# Side-chain replacements in an antibody Fv against a DUF6968 protein

The target is a DUF6968 domain-containing protein from Acetobacteraceae, possibly just one domain of it. The site spans several β-strands and neighboring helices, mixing hydrophobic and charged side chains.

Target sequence: MDERADDVFATRTLEVDGVPCFHLRVFKPMPEDDGAYWRCRYVIEGPLTRHSGSQCGIDGMQALLHAIYILGVEAELSEENLTGRLSWDGQSKHFGFPPGDADPGRAEVIRLAQQSQSK

Starting Fv: VH: QVQLQQPGTDLVKPGASVKLSCKASGYNLLKYDMHWVKQRPGQGLEWIGNIHLRLGIVNQNEKFKNKATLTVDKSSSTAYMHLSSLTSEDSAVYYCAIGKTLLEYWGQGTTLTVSS VL: DIVMTQSQKFMSTSVGDRVSVTCKASQNVDDWVAWYQQKPGQSPKALIYSASNRQSGVPDRFTGSGSGTDFTLTISDVQSEDLTEYFCEQNLWDRSTFGGGTKLEIK

Backbone model:
């Protein structure tokens, strides 16, 4: 059994020119180093975007939040979005992710994630 | 189209530090990660790590955890790699490469020579 | 870490031949594999992404195949400029690793 398919925690699908073919997946956050920190893996796959990565946190909640922020930023920066082709449930005003990276609190979250990943 | 500019050479003494630069120019740079790759003479490619050009988030090969520090100056689209406590083992060509999953565009490399 | 193994450091071939460079991953990487070409004194050049997709501008004599742990770069109708070095790379998750490289030499 492919462990990646069994570990998918949540998904979002966006439309590219109305076709639901831009997929974002987060995987179950998992503890590392005997619980010293947590890691949340993610995948983005669309016609012009393909990326897999992970984010760390002090616990599973923080790791998940960091991964969700990254997915939101990645959708915003995607070639599909920058060329005006990306939508969510037929609209393009937002893709249902937390506020963009202009949020002052987001800068602190990113700083903490960077400290966690350096371990 | 993306272009990456690296200094061609650097000569440093053992025990010193060096800060290597990679300036990116082009469209849509903020969606990319900047990657750093080491190649010793006659050897293969070794991934050091990457840094997200918008967010500054670093992913790094554990082997280089205490050797290399990656930073980015977002306003100038310039990535930096700081190498500390240099030894002869650090003599190599250091490439920057930009991409997300695929290392699509590569700099010409900086040849670092660590010699007394 | 995922180890990428190119078991042959050197391979002999001739212009016009068909040659296959192999790469084995230490664990399943699905199709998160890329291939690079590096000529002496030059930076690497991307050839193949997602195991089988040719990068724009790459001649169609280069083909990639494989999934999971076994990957192959095939060069049909080898040209003199193809007699150089090839690296595979896995790029799954937040850690990239390269194979040790395979140099194609004239027979």
């Amino acid at each position: 059994m492919d462990e990646r398919a069994d570990d998918v925690f949540a998904t979002r699908t966006l439309e590219v020119d109305g076709v639901p073919c831009f997929h974002l997946r987060v995987f179950k956050p998992m503890p590392e180093d005997d619980g010293a920190y947590w890691r949340c893996r993610y995948v983005i796959e669309g016609p012009l975007t393909r990326h897999s990565g992970s984010q760390c946190g002090i616990d599973g909640m923080q790791a998940l939040l960091h991964a969700i922020y990254i997915l939101g930023v990645e959708a915003e920066l995607s070639e599909e979005n920058l060329t005006g082709r990306l939508s969510w449930d037929g609209q393009s005003k937002h893709f249902g992710f937390p506020p963009g990276d202009a949020d002052p609190g987001r800068a602190e979250v990113i700083r903490l994630a960077q400290q966690s990943q350096s371990k | 189209q993306v272009q990456l500019q690296q200094p061609g050479t650097d000569l440093v003494k053992p025990g010193a530090s060096v800060k290597l630069s990679c300036k990116a120019s082009g469209y849509n740079l903020l969606k990319y990660d900047m990657h750093w790759v080491k190649q010793r003479p006659g050897q293969g490619l070794e991934w050091i790590g990457n840094i997200h050009l918008r967010l500054g988030i670093v992913n790094q090969n554990e082997k280089f955890k205490n050797k290399a520090t990656l930073t980015v100056d977002k306003s100038s689209s310039t990535a930096y790699m700081h190498l500390s406590s240099l030894t002869s083992e650090d003599s190599a060509v250091y490439y920057c490469a930009i991409g997300k999953t695929l290392l699509e565009y590569w700099g010409q490399g900086t040849t670092l020579t660590v010699s007394s | 870490d995922i180890v990428m193994t190119q078991s042959q450091k050197f391979m002999s071939t001739s212009v016009g031949d068909r040659v296959s460079v192999t790469c084995k991953a230490s664990q399943n990487v699905d199709d998160w594999v890329a291939w690079y070409q590096q000529k002496p004194g030059q930076s690497p050049k991307a050839l193949i992404y997602s195991a089988s997709n040719r990068q724009s501008g790459v001649p169609d004599r280069f083909t990639g195949s494989g999934s999971g742990t076994d990957f192959t770069l095939t060069i049909s109708d080898v040209q003199s400029e193809d007699l150089t070095e090839y690296f595979c790379e896995q790029n799954l998750w937040d850690r990239s690793t390269f194979g040790g490289g395979t140099k194609l030499e004239i027979k």

All structures and effects here come from computation, with no experimental confirmation. Binder residues are labeled HC (heavy chain) or LC (light chain), and unlabeled residues are the target's. Numbering is sequential along each chain. Each mutant is built on and compared with the baseline, meaning the best design so far.

## LC Trp32→Tyr

Carrying LC Trp32→Tyr, the binder is predicted to interact more strongly than the baseline does, and the replacement is kept. In CDR-L1, the tryptophan lies against Val43, Arg50, His51 and Ser52. Tyrosine covers only Arg50 and Ser52 but hydrogen-bonds to both. The pose also shifts: CDR-H2 gains packing on Ile70 and Val73, while HC Lys31 loses its salt bridge to Glu79. The benefit may therefore be partly indirect.

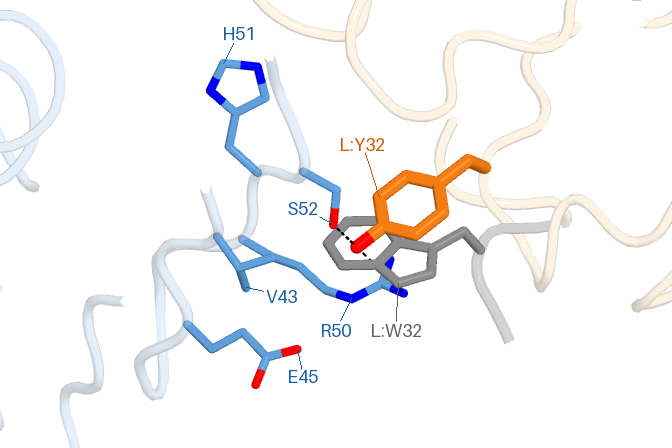
LC Trp32→Tyr beside Val43, Arg50, His51 and Ser52, with the old side chain gray, the new one orange and target residues blue. Each close-up shows one of several predicted models, with close polar atoms joined by dashes; the text goes by what most predictions agree on, which may be fewer bonds.

## HC Asn59→Gly

The HC Asn59→Gly mutant is predicted to bind far less strongly and is dropped. This CDR-H2 asparagine hydrogen-bonds to Arg39 and the Ser54 backbone. With glycine, which has no side chain to make those bonds, the Fv cannot be placed reliably. The amide likely serves as an anchor.

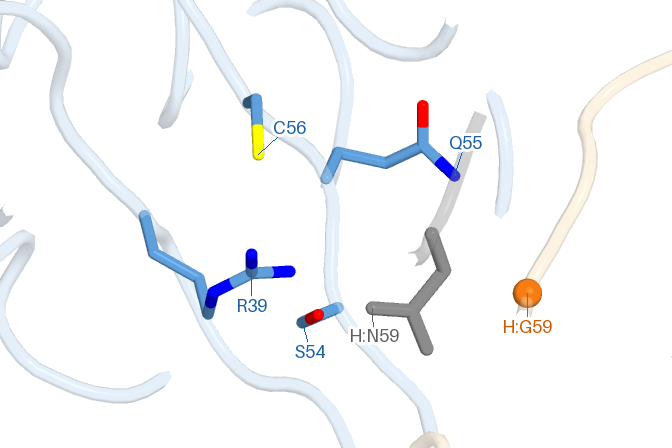
HC Asn59→Gly near Arg39, Ser54, Gln55 and Cys56.

## HC Ile57→Leu

Swap in HC Ile57→Leu and predicted binding strengthens, giving a new baseline. Isoleucine in this CDR-H2 position touches His66, Tyr69 and Ile70. Leucine keeps His66 and Ile70 and trades Tyr69 for Gln55. Both are hydrophobic, so leucine's branching farther from the backbone may simply fit better. Hydrogen bonds also appear from HC Asn28 to the Leu77 backbone and from LC Ser50 to Arg50.

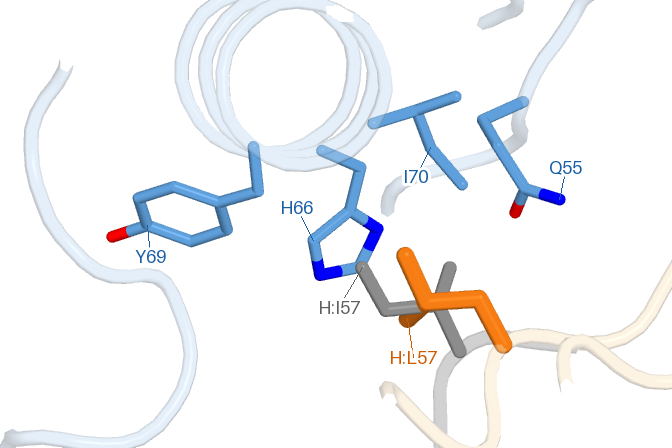
HC Ile57→Leu among Gln55, His66, Tyr69 and Ile70.

## HC Asp33→Asn

With HC Asp33→Asn, the modelled interaction roughly matches the baseline's, so aspartate stays. Neither side chain at this CDR-H1 position holds a lasting target contact. Elsewhere, new contacts with Arg4 may offset a lost hydrogen bond between LC Tyr32 and Arg50.

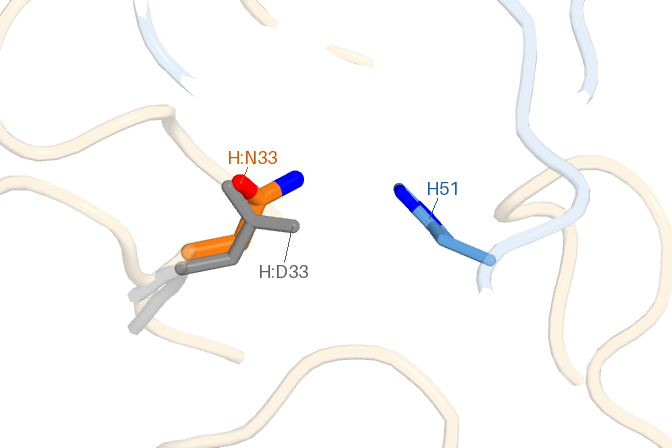
HC Asp33→Asn with His51.

## HC His52→Val and HC Val58→Asn

The mutant combining HC His52→Val and HC Val58→Asn is expected to bind much more weakly and is discarded. In the baseline, HC His52 rests on Ile70 and Val73, while HC Val58 only grazes Gln55. The mutant has no dependable binding pose. Losing the histidine ring is the more obvious suspect, but neither CDR-H2 replacement is tested alone.

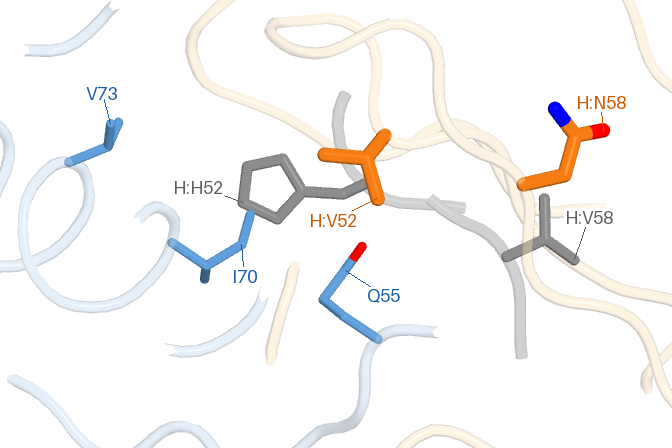
HC His52→Val and HC Val58→Asn near Gln55, Ile70 and Val73.

## HC Lys100→His and LC Tyr32→Trp

Put in HC Lys100→His and LC Tyr32→Trp and you get a stronger predicted binder, so both carry forward. In CDR-H3, histidine keeps the lysine's packing on His51 and Glu74, with a hydrogen bond to Glu74 replacing the salt bridge. The returning tryptophan gives up tyrosine's hydrogen bonds and lies across Arg50, His51 and Ser52. LC Trp93 and LC Asp94 also gain backbone hydrogen bonds with Ser52.

Since tyrosine is favored earlier, the better ring may depend on its surroundings, or the histidine may supply the gain. This pair cannot tell us which.

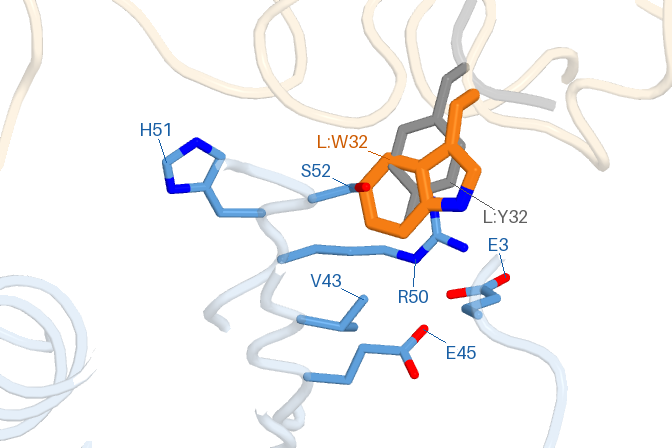
LC Tyr32→Trp beside Val43, Arg50, His51 and Ser52.

## HC Tyr32→Phe

Carrying HC Tyr32→Phe, the Fv has about the same computed binding as the baseline, which stands. Neither ring at this CDR-H1 position consistently touches the target, so the hydroxyl apparently adds little.

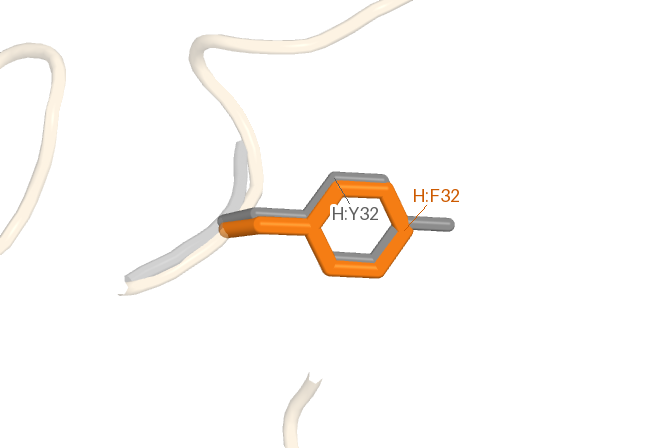
HC Tyr32→Phe, with no target residue close enough to draw.

## HC Arg54→Lys, HC Val58→Phe and LC Arg95→Leu

The mutant with HC Arg54→Lys, HC Val58→Phe and LC Arg95→Leu is predicted to bind more strongly, and all three enter the baseline. HC Lys54 still leans on Val73 but loses arginine's salt bridges to Glu76 and Asp101. HC Phe58 brushes Gln55, as valine does, and also Val109. Nearby, HC Leu55 gains a backbone hydrogen bond to Arg106.

In CDR-L3, LC Arg95 puts a positive charge beside Arg39, whereas leucine packs there without repulsion. That relief is a plausible contributor, though no single replacement can be credited.

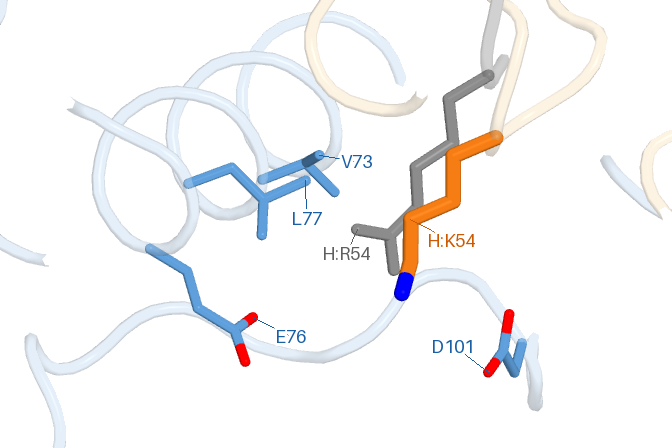
HC Arg54→Lys near Val73, Glu76, Leu77 and Asp101.

## LC Leu92→Glu

Swap in LC Leu92→Glu and predicted binding stays about level, so leucine remains. The CDR-L3 leucine only skims Arg4 and Ser52, while glutamate forms a salt bridge with Arg4. The cost of stripping water from the charges may cancel their attraction.

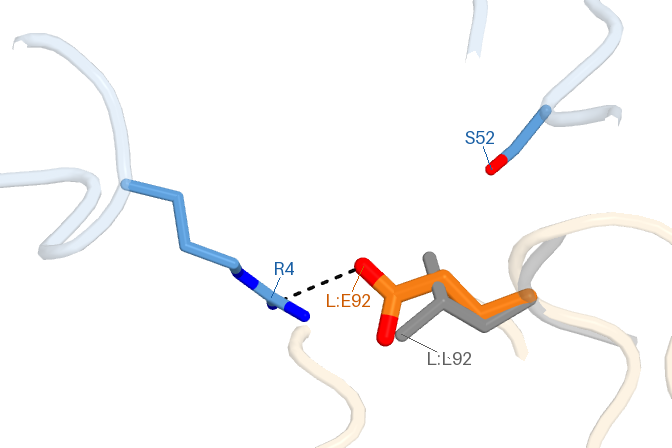
LC Leu92→Glu beside Arg4 and Ser52.

## HC Lys54→Asn, HC Leu55→Ile and LC Leu95→Tyr

With HC Lys54→Asn, HC Leu55→Ile and LC Leu95→Tyr, the modelled interaction is weaker than the baseline's, and none is kept. HC Asn54 makes only glancing contact with Val73, where lysine packs properly. HC Ile55 retains Tyr69, Ile70 and Val73 but loses both packing and the backbone hydrogen bond with Arg106. LC Tyr95 fails to keep leucine's contact with Arg39, and LC Trp93 loses its hold on Gly53 and a backbone bond to Ser54. These losses may add up, but their shares are unknown.

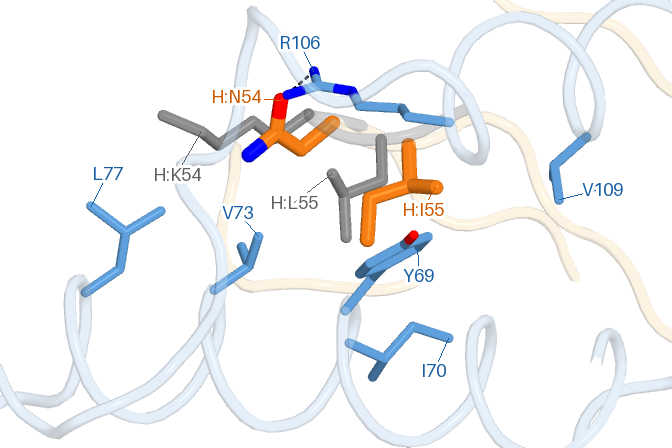
HC Leu55→Ile and HC Lys54→Asn near Tyr69, Ile70, Val73, Leu77 and Arg106.

## HC Asn59→Glu

The HC Asn59→Glu mutant is expected to bind less strongly and is set aside. Glutamate turns the Arg39 hydrogen bond into a salt bridge, lies against Ser54 and Gln55, and bonds to the backbone of Cys56 instead of Ser54. HC Leu55 loses its bond to Arg106. Taken with the glycine result, this suggests that the position needs asparagine's particular length and bonding pattern.

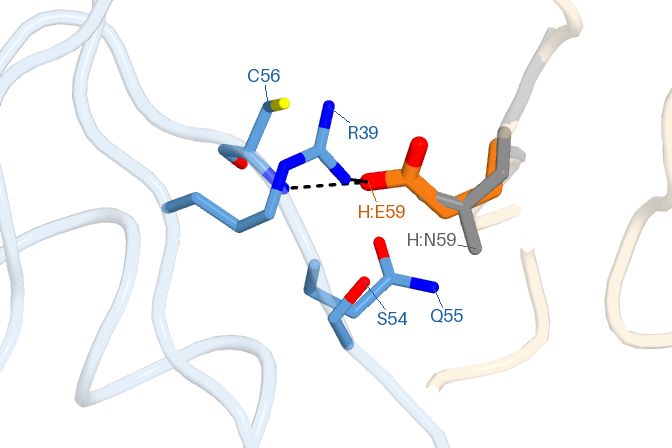
HC Asn59→Glu near Arg39, Ser54, Gln55 and Cys56.

## HC Leu55→Glu and HC Leu57→Asp

Introduce HC Leu55→Glu and HC Leu57→Asp and you get a far weaker predicted binder, so both leucines stay. Each acid forms a salt bridge with Arg106, and they hydrogen-bond to Tyr69 and Gln55, respectively. However, HC Glu55 gives up Val73, and HC Asp57 loses leucine's packing, including that on His66 and Ile70. HC Tyr27 also lets go of Glu79. Two carboxylates on this largely hydrophobic patch probably cost more than their polar contacts repay.

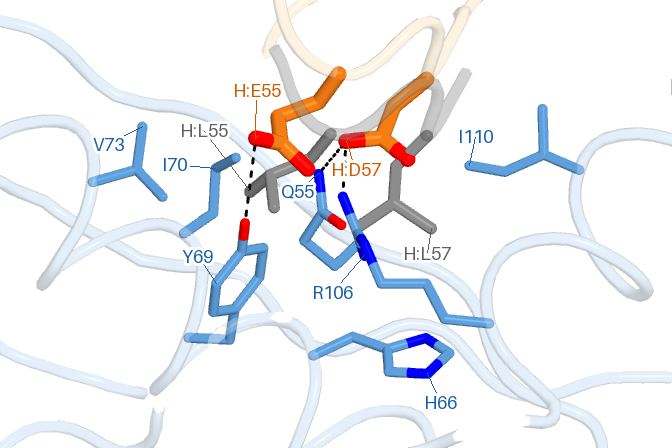
HC Leu55→Glu and HC Leu57→Asp among Gln55, His66, Tyr69, Ile70, Val73 and Arg106.

## LC Trp32→Glu

Carrying LC Trp32→Glu, the binder is expected to interact more weakly than the baseline, and tryptophan is retained. Broad packing over Val43, Arg50, His51 and Ser52 gives way to a salt bridge with Arg50, and LC Trp93 loses a backbone bond to Ser52. This strand surface seems to prefer an aromatic ring, which both tryptophan and tyrosine provide.

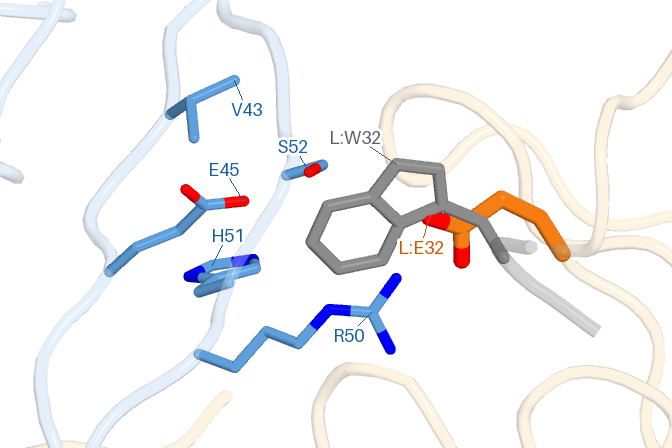
LC Trp32→Glu beside Val43, Arg50, His51 and Ser52.

## HC Leu30→Phe

The HC Leu30→Phe mutant is predicted to bind about as strongly as the baseline and is not adopted. Both side chains at this CDR-H1 position merely brush Val73 and Leu77, so the larger ring finds no extra packing.

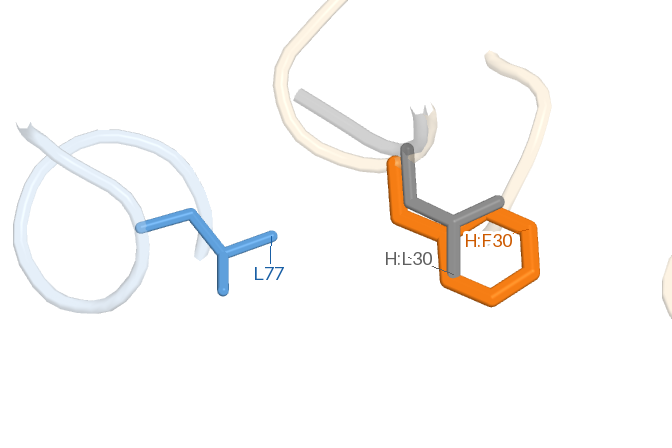
HC Leu30→Phe near Leu77.

## LC Leu95→Asn

Swap in LC Leu95→Asn and predicted binding is essentially unchanged, leaving leucine in place. Asparagine loses the Arg39 contact, and LC Trp93 loses contacts with Gly53 and Ser54, while LC Asp94 picks up a hydrogen bond to the Ser54 backbone. Leucine's packing here looks dispensable.

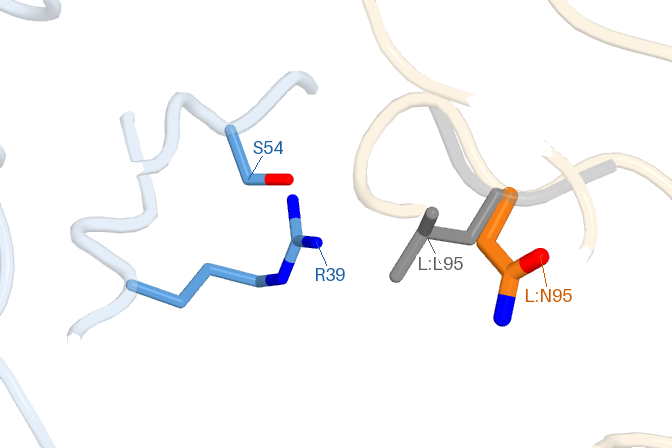
LC Leu95→Asn near Arg39 and Ser54.

## The best design and what the target wants

The best design carries HC Arg54→Lys, HC Ile57→Leu, HC Val58→Phe, HC Lys100→His and LC Arg95→Leu, with LC Trp32 back as it began. It is predicted to bind far better than the starting Fv, and its interface is modelled with confidence.

Final Fv: VH: QVQLQQPGTDLVKPGASVKLSCKASGYNLLKYDMHWVKQRPGQGLEWIGNIHLKLGLFNQNEKFKNKATLTVDKSSSTAYMHLSSLTSEDSAVYYCAIGHTLLEYWGQGTTLTVSS VL: DIVMTQSQKFMSTSVGDRVSVTCKASQNVDDWVAWYQQKPGQSPKALIYSASNRQSGVPDRFTGSGSGTDFTLTISDVQSEDLTEYFCEQNLWDLSTFGGGTKLEIK

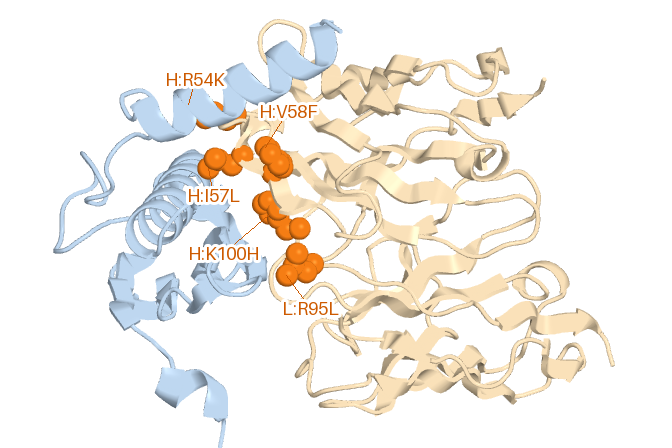
The final complex, with the target pale blue, the binder pale orange and side chains that differ from the start as orange spheres.

On the helical side, the predictions favor hydrophobic packing from HC Leu55 and HC Leu57 around Ile70, supported by HC His52 and HC Lys54 on Val73. HC His100 links His51 and Glu74.

On the strands, they favor an aromatic ring at LC position 32 and the short, neutral amide of HC Asn59 beside Arg39 and Ser54. LC Trp93 packs widely and pairs with the strand backbone, while LC Asp30 and LC Asp31 meet Arg4 and Arg50, although these three are never varied. At LC position 95, leucine and asparagine serve about equally, and avoiding a positive charge beside Arg39 may be what matters.

The predictions argue against shortening HC Asn59 to glycine or extending it to glutamate, and against trading hydrophobic or aromatic packing for acids. None of the acidic replacements improves predicted binding, even though each makes a salt bridge.